Mutating a minibinder against an archaeal HEPN domain protein

The target is a HEPN domain-containing protein from Candidatus Bathyarchaeota archaeon.

Target sequence: MELIDLASRGWALRYLREARAELRLAKEEPSLSLMFSLEAARKAQACIYHCLGSAQALEMLVLDAVMEHKTPSDKVIRLLMATEQLIHAISGTEDPREAYRLASGAVELAARVVREVLGRGEGER

Starting minibinder: MSEELEKLLKRDDEILDKFEKKYDSGKKVTEKAILKFLKEKLKVYREINKALKNFKPKNEEEKEAKKYLKKMYKEMEKDARKLYRRVRKALQ

Every structure and effect described here comes from a computational prediction of the complex, and none has been measured.

Should K27F+Y45Q+R86Q+L91V be considered a gain-of-binding variant of the starting design? No, it is predicted to lose binding. Binder Tyr45 hydrogen-bonds to target Arg14 and Glu18, which the shorter Gln only grazes, and Val91 loses the hold that Leu had on target Leu32. Phe27 makes little contact, while Gln86 still rests on target Met35. Lost reach at 45 and 91 is a plausible cause, and the starting design remains the parent.

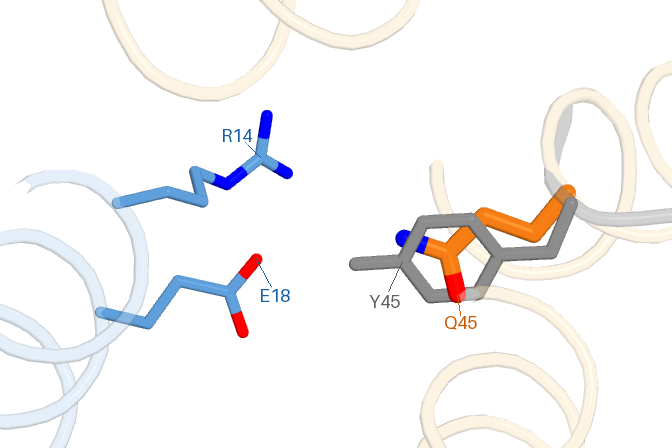
Y45Q beside target Arg14 and Glu18, with the old side chain gray, the new one orange and target residues blue. These views use one predicted model apiece and draw its polar contacts as dashes; the text counts only contacts that most of the models share.

Does E20L+E31Y+E64D+D79P leave binding unchanged? No, predicted binding goes down sharply. Leu20 trades a salt bridge with target Arg17 for contact with target Ala21, Arg24 and Leu25, and Asp64 lets go of target Ile4. Tyr31 and Pro79 each remove an acid lying near a target acid, but proline probably disturbs helix 3, and the whole binder shifts on the target.

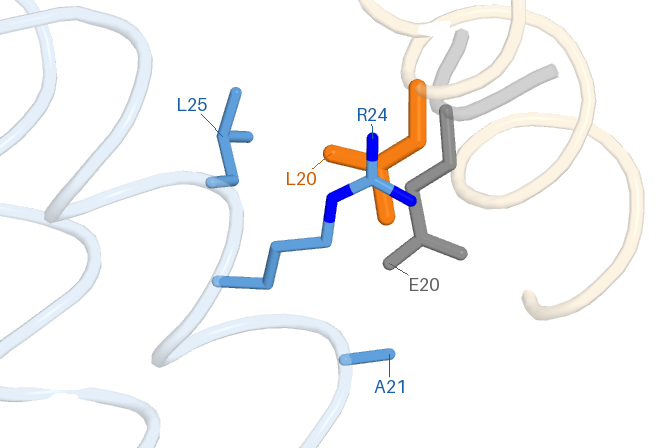
E20L with target Ala21, Arg24 and Leu25, the old binder overlaid on the new pose.

How does F19W+A65I+M76K+R86F affect binding? Very unfavourably: predicted binding suffers badly, and the binder cannot be placed reliably. In the parent, Phe19 lies against target Ala21 and Leu25, and Met76 against target Trp11 and Tyr15. A larger ring at the first site or a charge at the second could be responsible, though the four mutations cannot be separated.

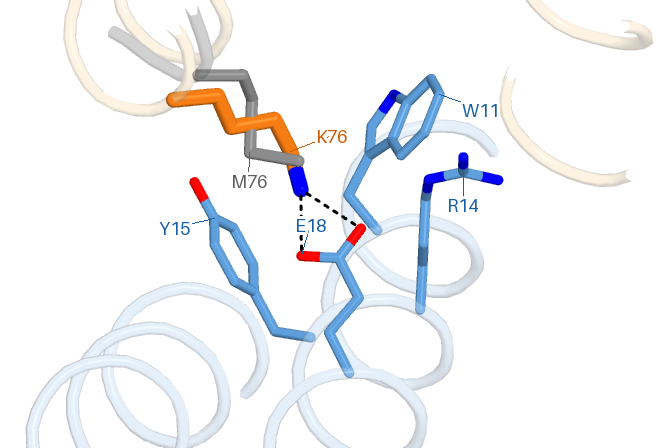
M76K with target Trp11, Arg14, Tyr15 and Glu18.

Is E64G+M72V better or worse than the parent? Worse, by prediction. The long, flexible Met72 spans target Trp11, Tyr15 and His50, whereas Val only brushes Tyr15, and Gly64 gives up target Ile4. Both mutations strip contact from this end of the interface, and both residues are less suited to a helix.

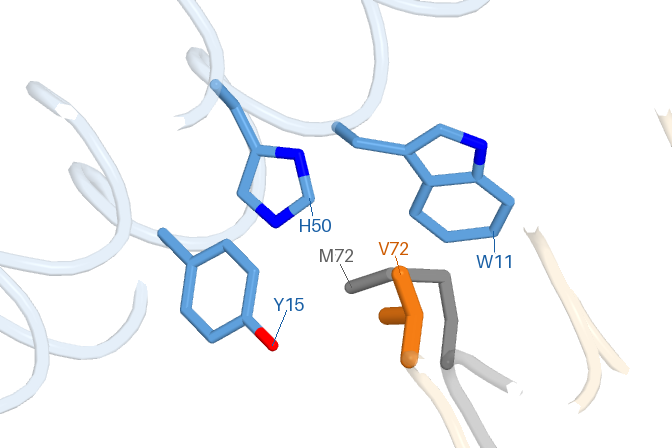
M72V with target Trp11, Tyr15 and His50.

Does D24G+L91R count as a gain-of-binding variant? No, it loses heavily in predicted binding and has no dependable placement. Binder Asp24 hardly meets the target, but Leu91 sits against target Leu32. Arg is a poor partner for that hydrophobic side chain, although Gly24 may also loosen the binder's loop.

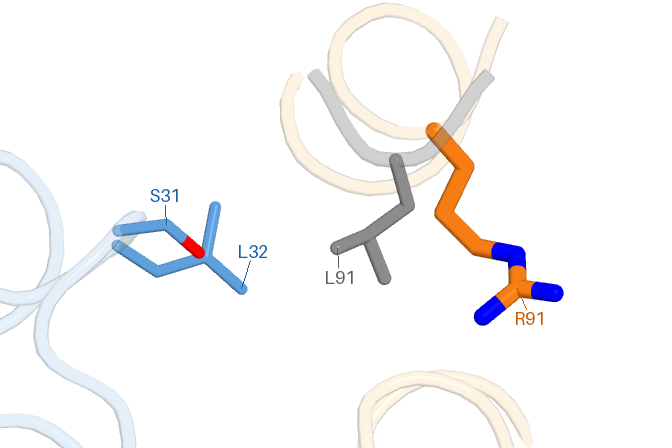
L91R with target Ser31 and Leu32.

Is binding unchanged by I34V+R86Q? No, it is predicted to go down. Binder Ile34 touches target Leu25, Glu29, Leu32 and Phe36, and Val, one carbon smaller, keeps only Phe36. Since Gln86 preserves the contact with target Met35, the smaller residue at 34 is the likelier cause.

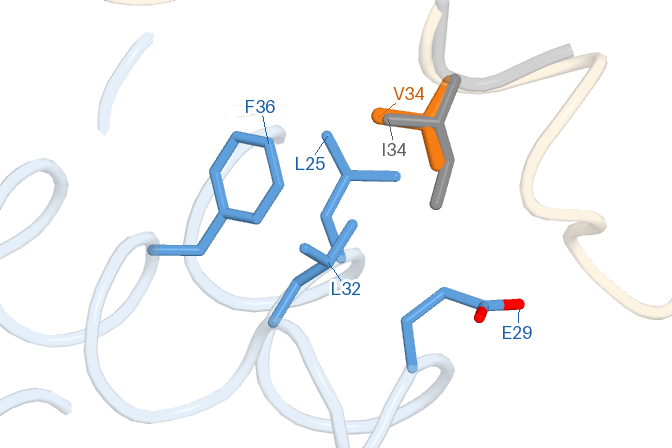
I34V with target Leu25, Glu29, Leu32 and Phe36.

What is the effect of D13T+M76Y? Strongly unfavourable: modelled binding suffers. Thr13 cannot make the salt bridge that Asp forms with target Arg17. Tyr76 keeps target Tyr15 and reaches target Lys43 but leaves target Trp11. Together with the M76K trial, this suggests that the site suits a flexible, nonpolar chain.

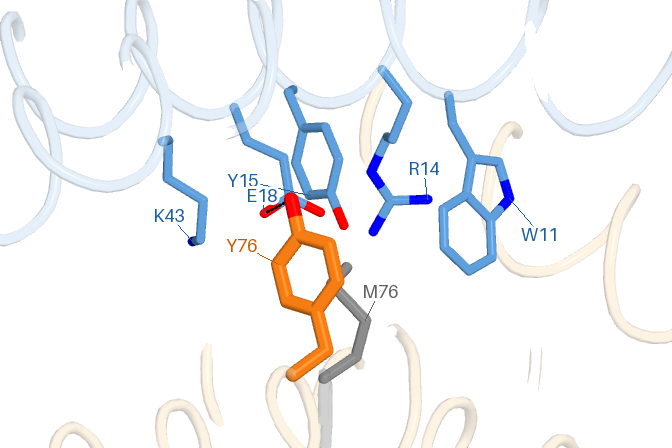
M76Y with target Trp11, Arg14, Tyr15, Glu18 and Lys43.

Does V29I+K82R bind better or worse than the parent? Better, in the prediction. Ile29 keeps target Leu25 and Glu28 and extends to target Arg24. Lys82 has no lasting partner, whereas Arg, with its longer reach and broad charged tip, forms a salt bridge with target Glu39. Either addition may help, and this variant becomes the parent.

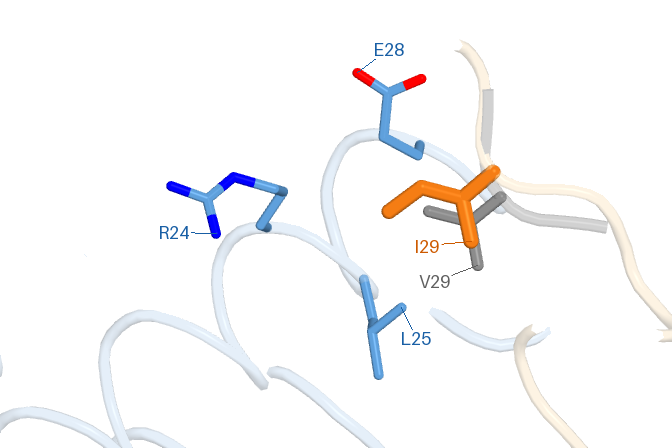
V29I with target Arg24, Leu25 and Glu28.

Should L16F+R86L be called a gain-of-binding variant? No, its predicted loss of binding is large. Phe16 adds target Glu18 and Ala21 to the Arg14 and Arg17 that Leu touches, and Leu86 stays on target Met35. However, binder Ile29 loses its grip on target Arg24, Leu25 and Glu28, so the ring may gain local contact at the expense of the fit farther along.

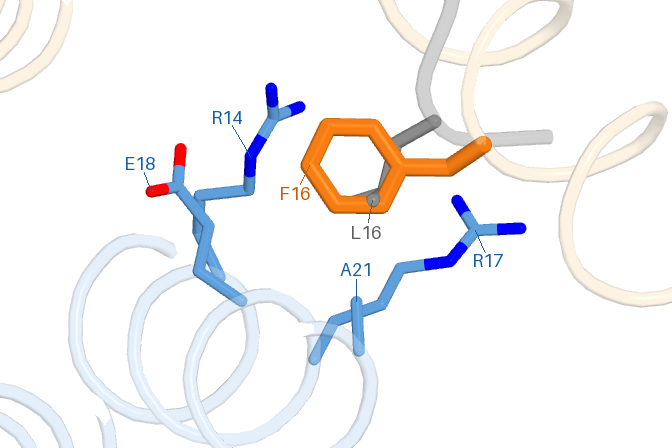
L16F with target Arg14, Arg17, Glu18 and Ala21.

Does D17A+E31D+F37D+L38W leave binding as it is? No, computed binding goes down. Ala17 drops a salt bridge with target Arg17, Asp37 abandons the hydrophobic contact with target Leu25, and Asp31 remains an acid near target Glu29. Trp38 settles against target Glu22 and Phe36, apparently without making up for this, and binder Phe19 loses target Ala21 and Leu25.

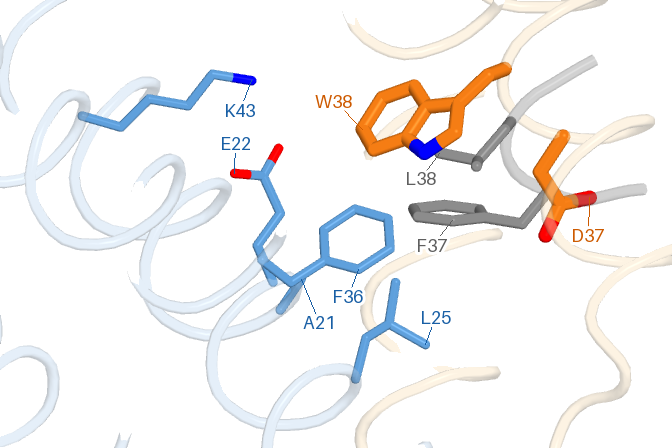
L38W and F37D with target Ala21, Glu22, Leu25, Phe36 and Lys43.

How should the effect of A65L+L69E be characterised? As favourable: predicted binding improves. Ala65 only skims target Leu3, while Leu covers both Leu3 and Ile4. Leu69 makes little contact with target Trp11, but Glu hydrogen-bonds to it, presumably through the indole NH. Binder Glu61 also gains a hydrogen bond to the backbone of target Leu3. Both mutations pass into the new parent.

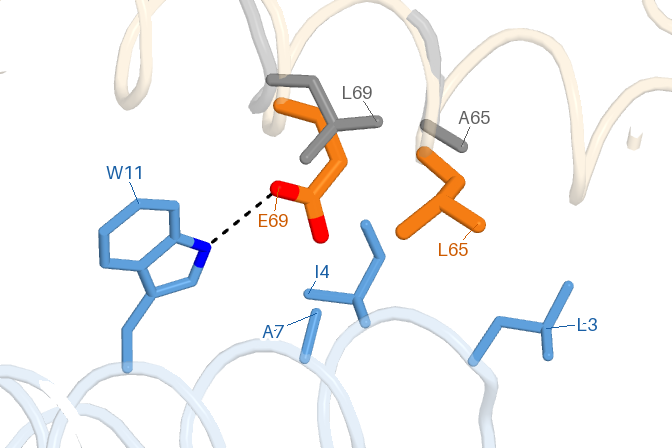
A65L and L69E with target Leu3, Ile4, Ala7 and Trp11.

Is K28P+R86E a better or worse binder than the parent? Neither; predicted binding looks about equal. Pro28, in a loop, is as marginal to target Glu28 as Lys is. Glu86 leans on target Met35 just as Arg does, suggesting that this contact depends on the carbon stem more than the charge. The parent is kept.

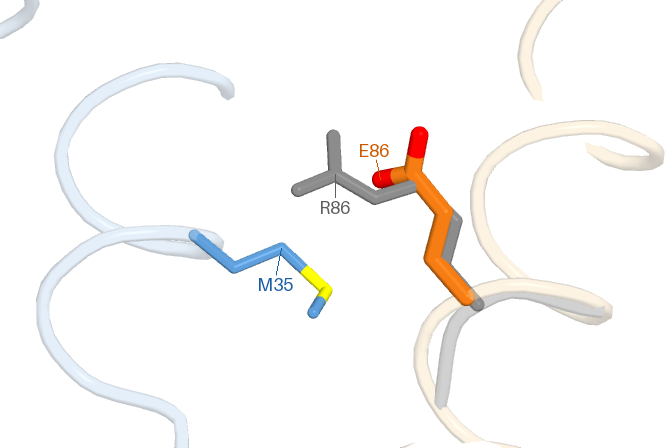
R86E with target Met35.

Is E20K+Y68G a gain-of-binding variant? No, predicted binding falls steeply, and no trustworthy complex emerges. Binder Tyr68 covers target Ile4, Ala7 and Trp11 and hydrogen-bonds to target His50, and Gly has no side chain to do either. Lys20 puts a positive charge where Glu pairs with target Arg17. Either mutation could be damaging.

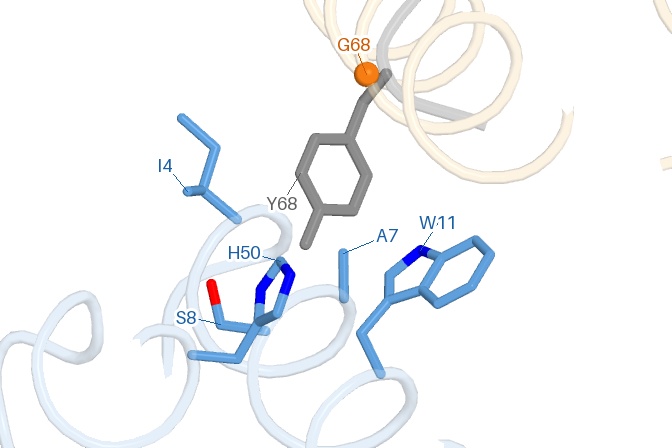
Y68G with target Ile4, Ala7, Ser8, Trp11 and His50.

Does D12A+K41M+V87T+A90L leave binding unchanged? No, predicted binding goes up. Leu90 lies against target Leu32 and Met35, where Ala makes almost no contact, and the binder's loop gains backbone hydrogen bonds, from Gly26 and Lys27 to target Arg24 and from Ile29 to target Glu28. These gains seem to outweigh the losses: Ala12 and Met41 give up salt bridges with target Arg14 and Glu18, respectively, and Thr87 keeps target Leu32 but not Met35 or Phe36. All four mutations are carried forward.

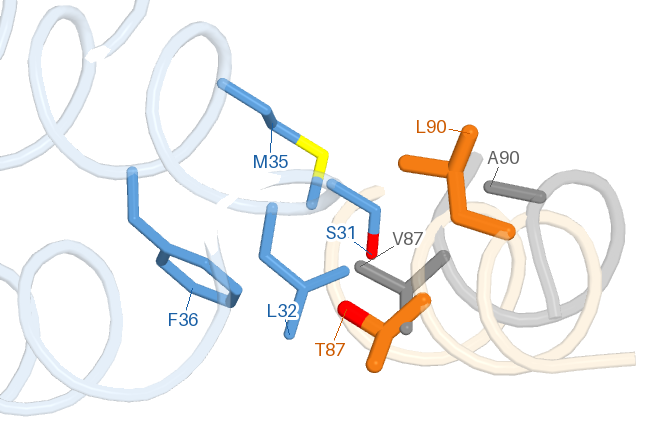
V87T and A90L with target Ser31, Leu32, Met35 and Phe36.

What does I29H+T87F do to binding? It is very unfavourable, with predicted binding much weaker. Phe87 adds target Phe36 to its contact with Leu32, but His29 loses target Arg24 and the backbone hydrogen bond to target Glu28. The backbone bonds from binder Tyr23, Gly26 and Lys27 to target Arg24 vanish too, so one or both rings probably unseat the loop.

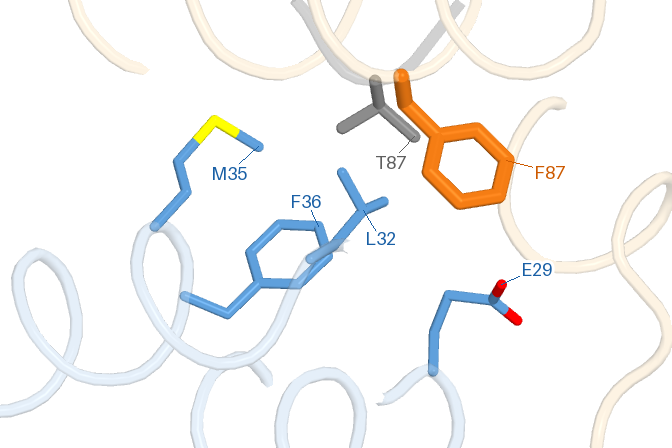
T87F with target Glu29, Leu32, Met35 and Phe36.

Does L38Q+E61F bind better or worse than the parent? Far worse by prediction, with the binder's position left uncertain. Gln38 puts a polar amide where Leu meets target Phe36, and Phe61 cannot make the side-chain hydrogen bond from Glu to the backbone of target Leu3. Each is a plausible mismatch.

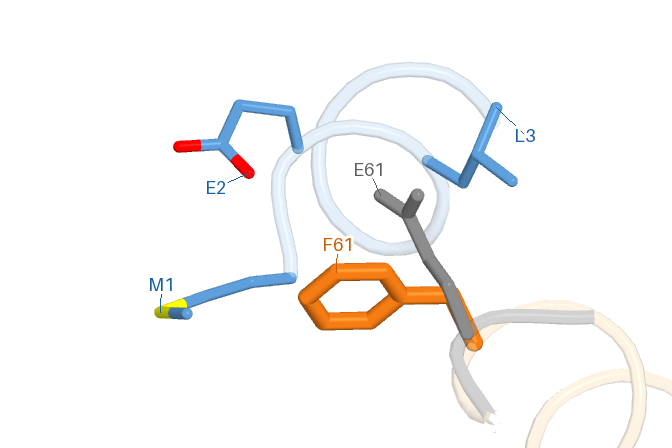
E61F with target Met1, Glu2 and Leu3, the variant overlaid on the parent's pose.

Should D13W+L16W+F37L+E61M be considered a gain-of-binding variant? No, it is predicted to lose a great deal of binding. Trp13 touches target Arg17 without the salt bridge, Leu37 largely withdraws from target Ala21 and Leu25, and Met61 keeps target Leu3 but not the hydrogen bond. Trp16 adds target Ala21 and a hydrogen bond to target Glu18, yet binder Phe19 and Tyr23 lose contacts. As with Phe16, bulk here may disturb the fit farther along.

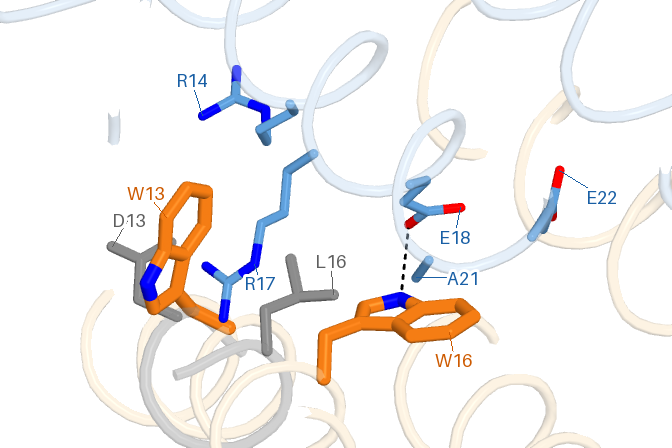
L16W and D13W with target Arg14, Arg17, Glu18, Ala21 and Glu22.

The best design is therefore the start plus D12A+V29I+K41M+A65L+L69E+K82R+V87T+A90L, with a confidently modelled interface and far better predicted binding.

Its sequence is: MSEELEKLLKRADEILDKFEKKYDSGKKITEKAILKFLKEMLKVYREINKALKNFKPKNEEEKELKKYEKKMYKEMEKDARRLYRRTRKLLQ

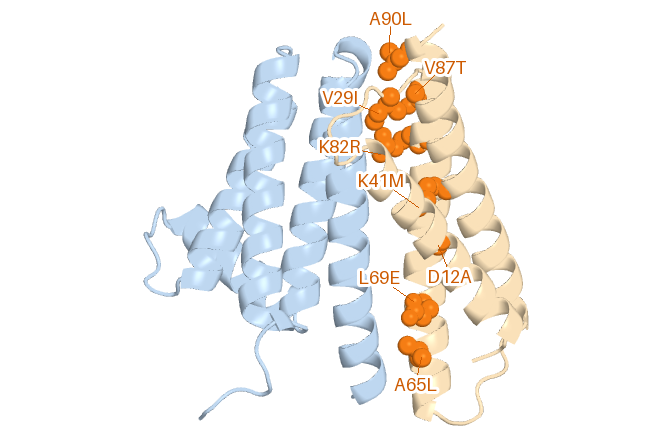
The whole final complex, with the target pale blue, the binder pale orange and side chains that differ from the start as orange spheres.

The predictions favor a binder that fills the nonpolar patches along the target's helices, although mutations tested in groups leave each position's share uncertain. Around target Leu3, Ile4, Trp11, Tyr15 and His50, they favor binder Leu65, aromatic Tyr68 and flexible Met72 and Met76, with Glu61 and Glu69 supplying hydrogen bonds. Target Ala21 and Leu25 suit binder Phe19 and Phe37, and target Leu32, Met35 and Phe36 suit aliphatic residues at binder positions 34, 38, 83, 90 and 91.

They also favor acids at binder positions 13, 17 and 20 facing target Arg17, binder Arg82 opposite target Glu39, binder Tyr45 bonded to target Glu18, and an Ile29 loop whose backbone meets target Arg24 and Glu28. The salt bridges from binder positions 12 and 41 appear dispensable, and position 86 can take either charge. What the predictions disfavor is shrinking or charging the binder's hydrophobic contact residues, putting Gly or Pro in helix 3, and placing rings at binder positions 16, 29, 61, 76 or 87, even where a ring adds local contact.